Substitutions in a nanobody against a NIPSNAP family protein

The starting design was a 120-residue nanobody that sat across helices and a neighboring strand of its target, a NIPSNAP family protein from Pseudomonadota. All structures and binding effects here were inferred by computation, not observed.

Target sequence: MIVEQRTYTLHPGRGPDYLAIYGEETYAASQRILGNMIGVFTTEIGELNQFITMVAYDSWEERAERRRQLRADPAYLRYSPQVRPMIVRQESKILIPAPFAPLK

Starting nanobody: QVQLQESGGGLVQPGGSLRLSCAASGLTSSIVEASWYRQAPGKERELVATTDYEVNINQYADSVKGRFTISRDNAKNTVSLQMNSLKPEDTAVYYCNLEAEGRGTYRNYWGQGTQVTVSS

Folding the sequences together gives this model.
Amino acid sequence: MIVEQRTYTLHPGRGPDYLAIYGEETYAASQRILGNMIGVFTTEIGELNQFITMVAYDSWEERAERRRQLRADPAYLRYSPQVRPMIVRQESKILIPAPFAPLK
Amino acid sequence: QVQLQESGGGLVQPGGSLRLSCAASGLTSSIVEASWYRQAPGKERELVATTDYEVNINQYADSVKGRFTISRDNAKNTVSLQMNSLKPEDTAVYYCNLEAEGRGTYRNYWGQGTQVTVSS
């Protein structure tokens, strides 16, 4: 199992708009297409104005295939242009679950 | 550092044509999506055209369909926007946006913008 944490740093004040568009336009499709969405988060303390997703995959190959499918989905194609201008930057981390914790 | 440089903007009469170009320097990852956005005074930035490198889907704003064409040069990390039959309503600052991926890390880059003015 690998876990991808995607962090979107947004312009100040755009978090609520980003959440609304994501929830209405692409959350259902993302959950279905990506298969194992752990969660969707915003930051409360620390580096503010961040939208964070965490998704688990069995392999790099599965991740690549599922993300290709997502990027071609009509819901994603409607969502992406609306939110792109709100993003200052986005970064991903690939996380490896520890063997003693619940995710394995 | 990755830098995006737009070029090709300027003043043109209605009905004229311009070709915008966006060149990336310092990029060590692969482009997965490229887009042109524009912002007119007093308006929000809006999508003009986008091209997805993995699924080969181009999208255009309804207001520019049939008049604008996005194209790319895969070898040179360059994206272009051919703008034909220009109208006063196309007056805006045009911005290039690139999404690039390296080893599972995605980064978005914005250019500084190039002014397009359509006026008689």

Numbering runs sequentially along each chain, without an antibody scheme. The nanobody's CDR2 lay against target helix residues R71, A72 and L77, while framework Y37, L47 and W110 covered target P81, R84 and P85. Binder E33, D52 and E99 formed salt bridges with those arginines, and CDR3 reached the strand at target Q90. Each design was compared with the parent, meaning the best design up to that point.

V32->P in CDR1 ranked about level with the parent. Valine had packed on target R71, whereas proline made no steady contact. Binder S35 gained a hydrogen bond to target R84, perhaps offsetting the losses, and the parent stayed.

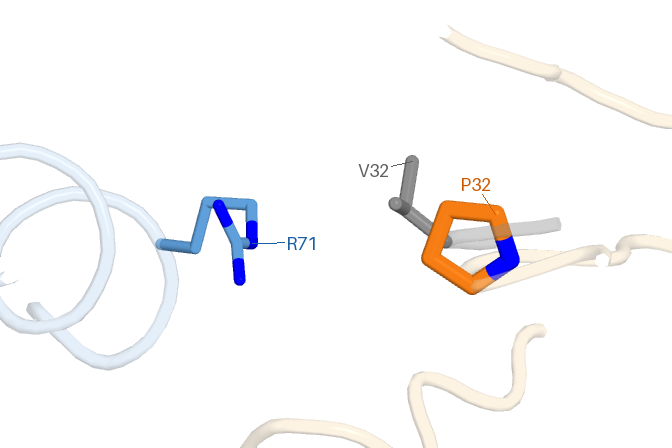
V32->P beside target R71, with the old side chain gray, the new one orange and target residues blue. Here and below, any dashes link polar atoms that lie close in one sampled model; some don't hold up in repeat predictions, and the text doesn't count them.

N58->T/N108->E, in CDR2 and CDR3, was predicted to weaken binding and was dropped. Binder N58 had no steady contact, but N108 had hydrogen bonded to target R84 and Q90. The new design could not be placed reliably, so neither substitution can be singled out.

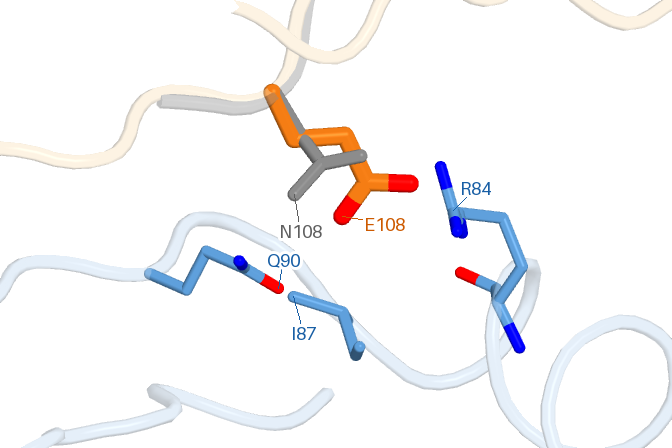
N108->E laid onto the parent's pose, with target R84, I87 and Q90.

N108->H alone left the ranking essentially unchanged and was not kept. Histidine still hydrogen bonded to target Q90 and packed against it and R84, suggesting room for a ring here.

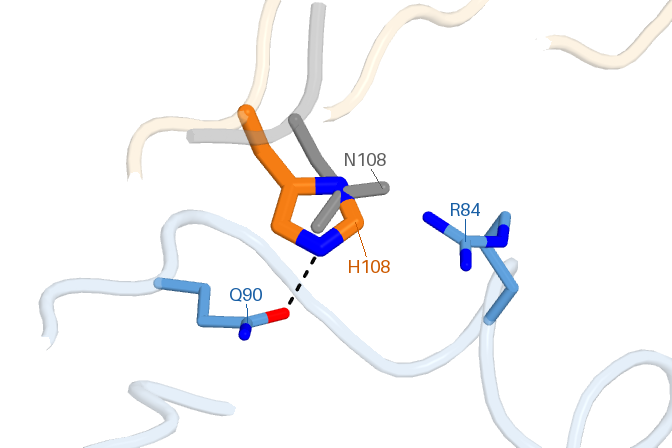
N108->H with target R84 and Q90.

E54->D/R107->P, in CDR2 and CDR3, made little difference to predicted binding. Glutamate had only grazed target R68 and R71, and aspartate formed salt bridges with both, while proline gave up a faint contact with the target strand. Binder E99 lost its bridge to R71, so gains and losses may have cancelled. The parent stayed.

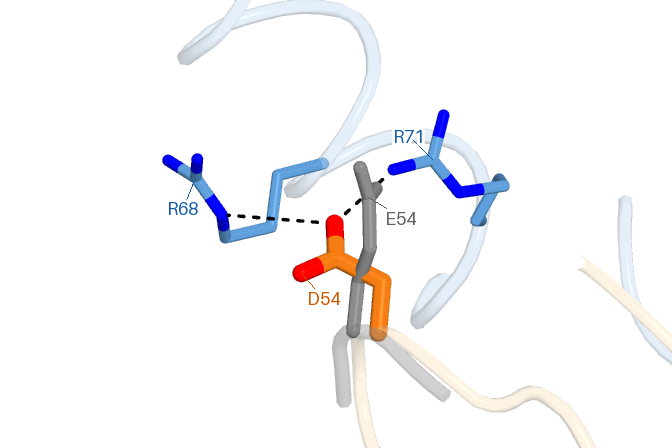
E54->D with target R68 and R71.

T50->N in CDR2 ranked higher and became the parent. Threonine had made no steady contact, but asparagine hydrogen bonded to target R84, as did binder S35, while E99 lost its salt bridge there. An amide oxygen is a good partner for arginine, which may explain the gain.

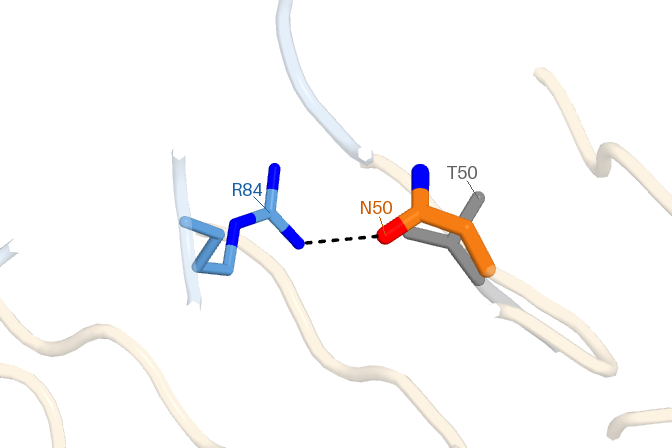
T50->N with target R84.

With I57->M in CDR2, the ranking fell and the parent was retained. Both side chains packed on target A72, but binder S35 and N50 lost their hydrogen bonds to target R84. Flexible methionine may have seated the loop less well than branched isoleucine.

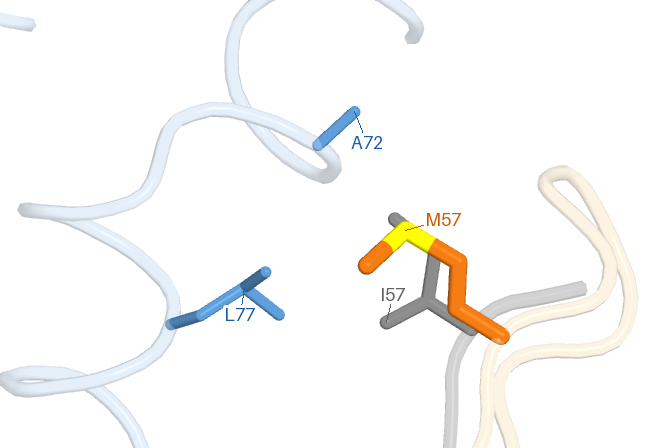
I57->M with target A72 and L77.

G104->K/Y106->N in CDR3 was predicted to weaken binding and was discarded. In the parent, these positions made backbone hydrogen bonds with target S92 and Q90 respectively, pairing with the strand. The new design had no dependable pose, leaving the cause uncertain.

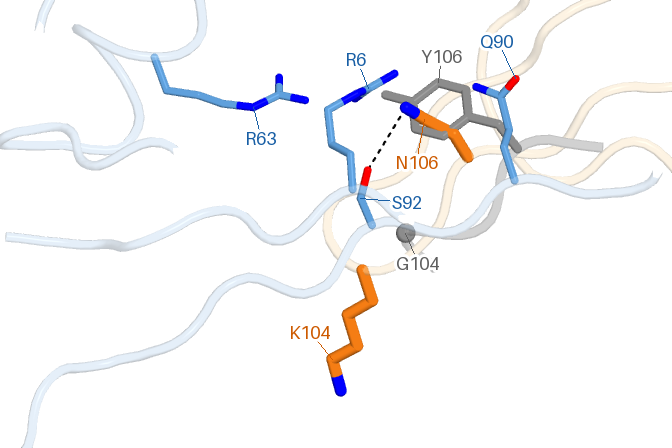
G104->K/Y106->N with target R6, R63, Q90 and S92.

Y106->L ranked alongside the parent and was not adopted. Leucine preserved both the backbone hydrogen bond and the packing with target Q90, so the aromatic ring appeared dispensable.

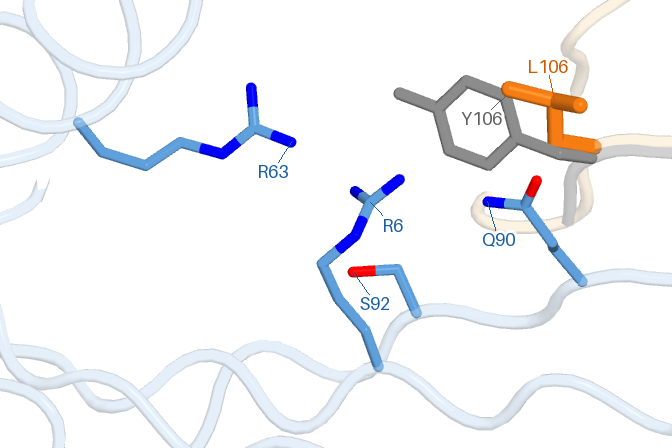
Y106->L with target R6, R63, Q90 and S92.

V55->T/N108->F, in CDR2 and CDR3, was predicted to strengthen binding greatly and became the parent. Threonine traded valine's packing on target R68 for a glancing contact. Asparagine at 108 had by now been only brushing the target, whereas phenylalanine packed on target R84, I87 and R89. Binder E99 regained its bridge to R84, while S35 and N50 lost their hydrogen bonds. An aromatic ring suits isoleucine and the long stems of arginines, but the two substitutions were not tested separately.

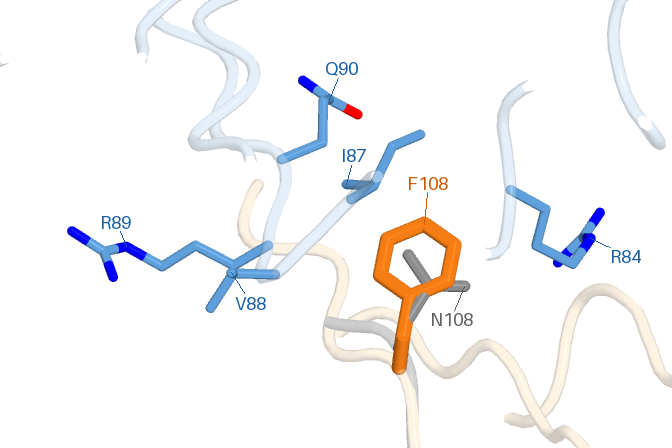
N108->F with target R84, I87, V88, R89 and Q90.

E33->Y in CDR1 left predicted binding about the same, and glutamate stayed. Tyrosine kept the packing on target R84 but gave up salt bridges to R71 and R84. With other binder acids nearby, this charge may have been redundant.

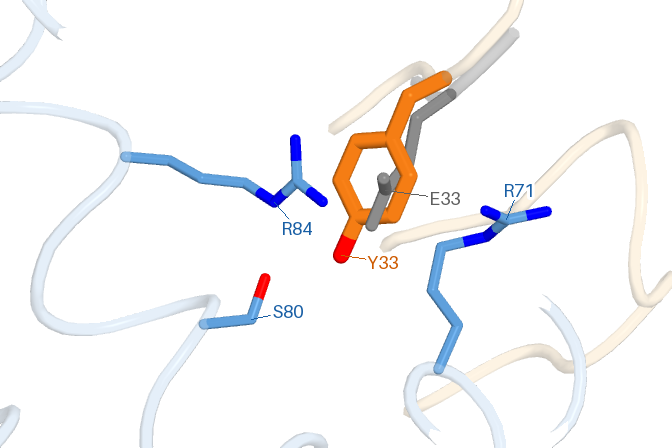
E33->Y with target R71, S80 and R84.

I57->L/F108->N ranked lower and was rejected. Leucine packed on target A72 but lost L77, and asparagine replaced the ring's broad packing with a hydrogen bond to target R84. That fits a useful role for F108, although the change at 57 could also account for the decline.

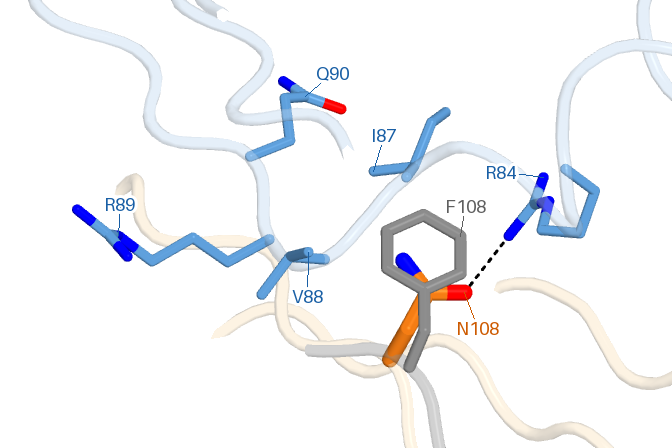
F108->N with target R84, I87, V88, R89 and Q90.

For I57->Y, the prediction was much weaker binding, so isoleucine remained. Tyrosine packed on target L77 but lost A72, and binder Q59 lost its hydrogen bond to the L77 backbone. Together with the methionine and leucine designs, this suggests a spot sensitive to side-chain shape.

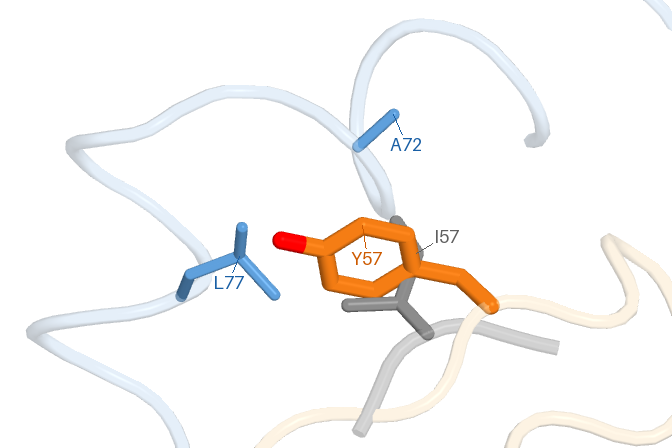
I57->Y with target A72 and L77.

Y106->R in CDR3 ranked far higher and became the parent. Arginine kept the backbone hydrogen bond to target Q90 but lost tyrosine's packing. Elsewhere, binder Y37 gained a hydrogen bond to target R84 and W110 packed on it. The framework may have settled better, but the arginine's own contacts do not explain so large a gain.

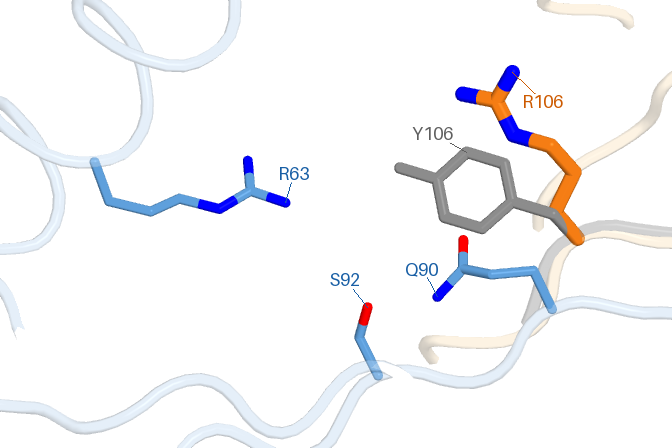
Y106->R with target R63, Q90 and S92.

D52->E/G104->S, in CDR2 and CDR3, was predicted to weaken binding sharply and was dropped. The salt bridge from 52 to target R71 survived, as did the backbone bond from 104 to target S92. The longer glutamate also packed on R71, while binder E54 and T55 stopped doing so. Crowding there is plausible, as is strain from replacing a flexible glycine.

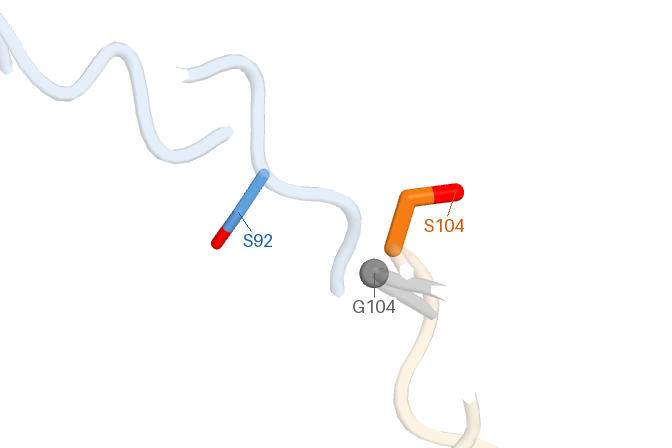
G104->S with target S92.

N97->S/T105->L in CDR3 ranked much like the parent, which stayed. Serine lost most of asparagine's contact with target R84, while leucine kept threonine's packing on target E91 and added R89. The effects may have balanced, or both may have been small.

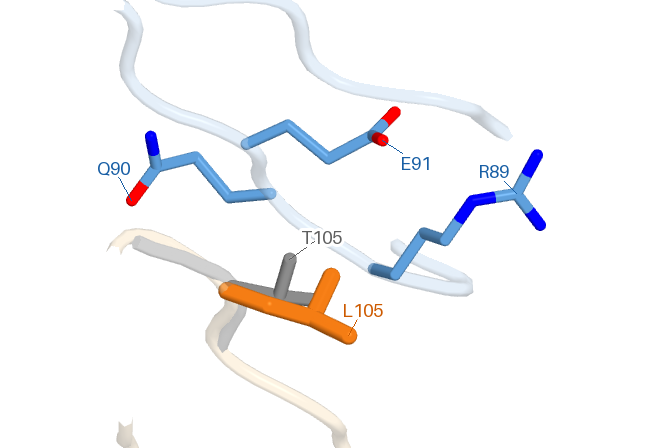
T105->L with target R89, Q90 and E91.

R106->S lowered the ranking and was not kept. The backbone bond to target Q90 persisted, but binder T55 lost its packing on target R71 and W110 its packing on R84. Arginine's advantage again seemed to lie beyond its direct contacts.

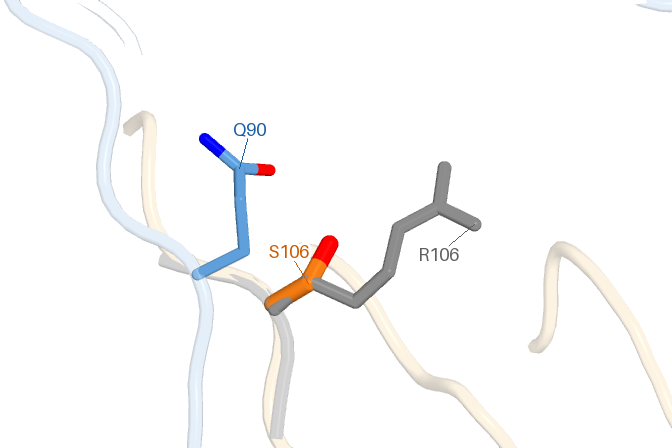
R106->S with target Q90.

N50->D/R106->Q ranked far lower and was discarded. Position 50 went from skimming target R84 to no steady contact, and glutamine lost the backbone bond to target Q90. The nanobody shifted, with framework E44 reaching target R14 and Y37 losing its hydrogen bond to R84. Either substitution could have driven this, but the added acid found no steady arginine partner.

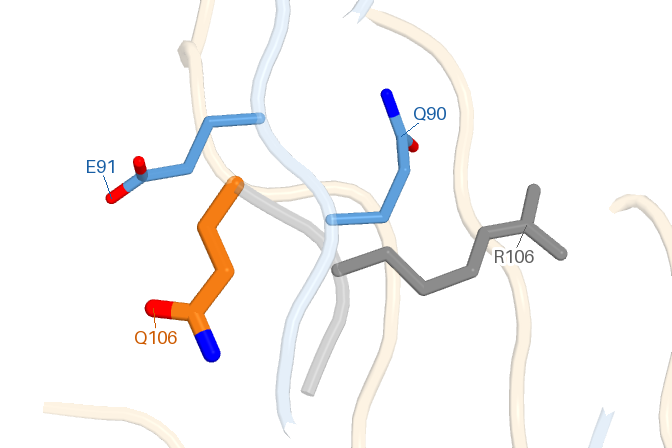
R106->Q with target Q90 and E91.

E54->D, this time alone, had no appreciable effect on predicted binding, and the parent stayed. Glutamate had made a backbone hydrogen bond with target R68 and bridged to R71, while aspartate formed salt bridges with both. Either acid appeared to suit this basic patch.

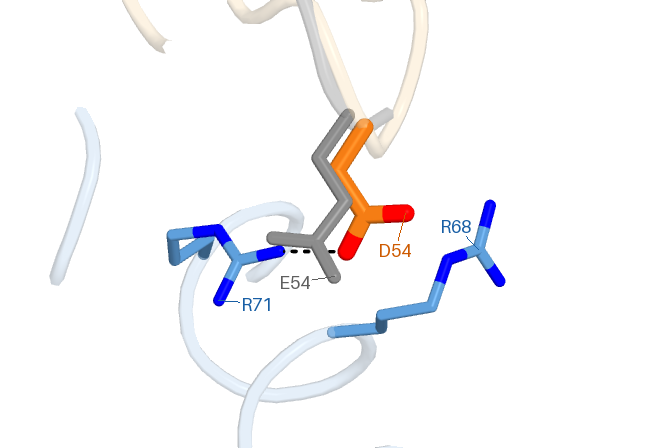
E54->D with target R68 and R71.

T105->G in CDR3 was predicted to weaken binding and was rejected. Threonine had packed on target E91, whereas glycine hardly touched the strand, and binder R106 moved close to the like-charged target R71. A side chain here may help hold the loop in place, consistent with the earlier leucine design holding its rank.

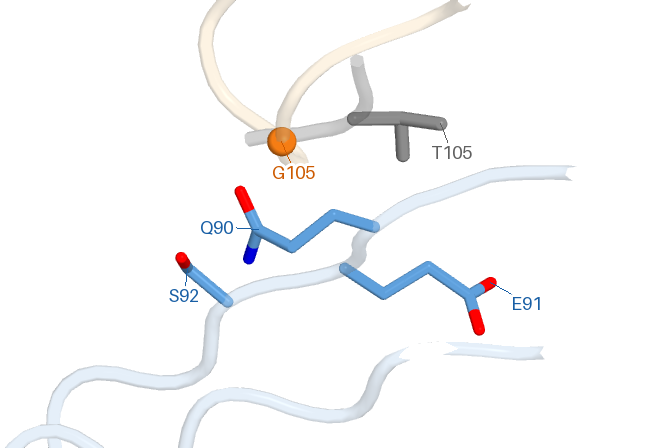
T105->G with target Q90, E91 and S92.

The best design overall carried T50->N/V55->T/Y106->R/N108->F. It ranked far higher than the start, and its interface was predicted with confidence.

Final nanobody: QVQLQESGGGLVQPGGSLRLSCAASGLTSSIVEASWYRQAPGKERELVANTDYETNINQYADSVKGRFTISRDNAKNTVSLQMNSLKPEDTAVYYCNLEAEGRGTRRFYWGQGTQVTVSS

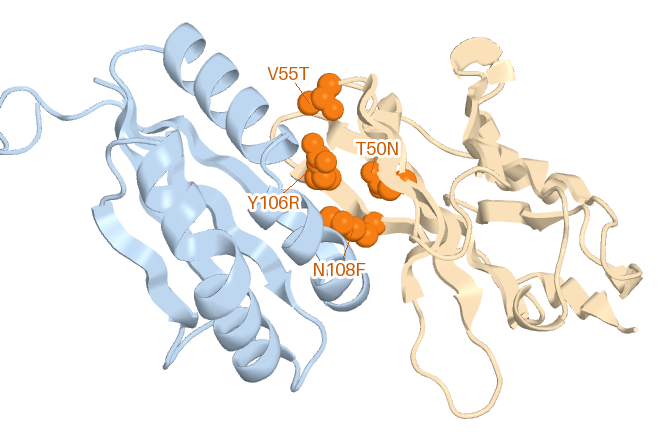
The final complex, with the target pale blue, the binder pale orange and side chains that differ from the start as orange spheres.

The predictions favor a binder that surrounds target R84, using an acid such as E99 and packing from Y37, F108 and W110, with the aromatic at 108 also reaching target I87 and R89. Asparagine was preferred to threonine at binder 50, although its hydrogen bond did not persist. Target R71 was met by acids, with aspartate retained at binder 52 and either acid acceptable at 54. Isoleucine at binder 57 suited the A72 and L77 patch best. Along the target strand from Q90 to S92, the predictions favor CDR3 backbone pairing, with glycine retained at 104, a packing side chain at 105 and arginine at 106.

They argue against methionine or tyrosine at 57, glycine at 105 and serine at 106. Glutamate at 52 or 108, aspartate at 50 and replacements for G104 also appeared in lower-ranked designs, but only alongside other substitutions, so those cautions are less certain.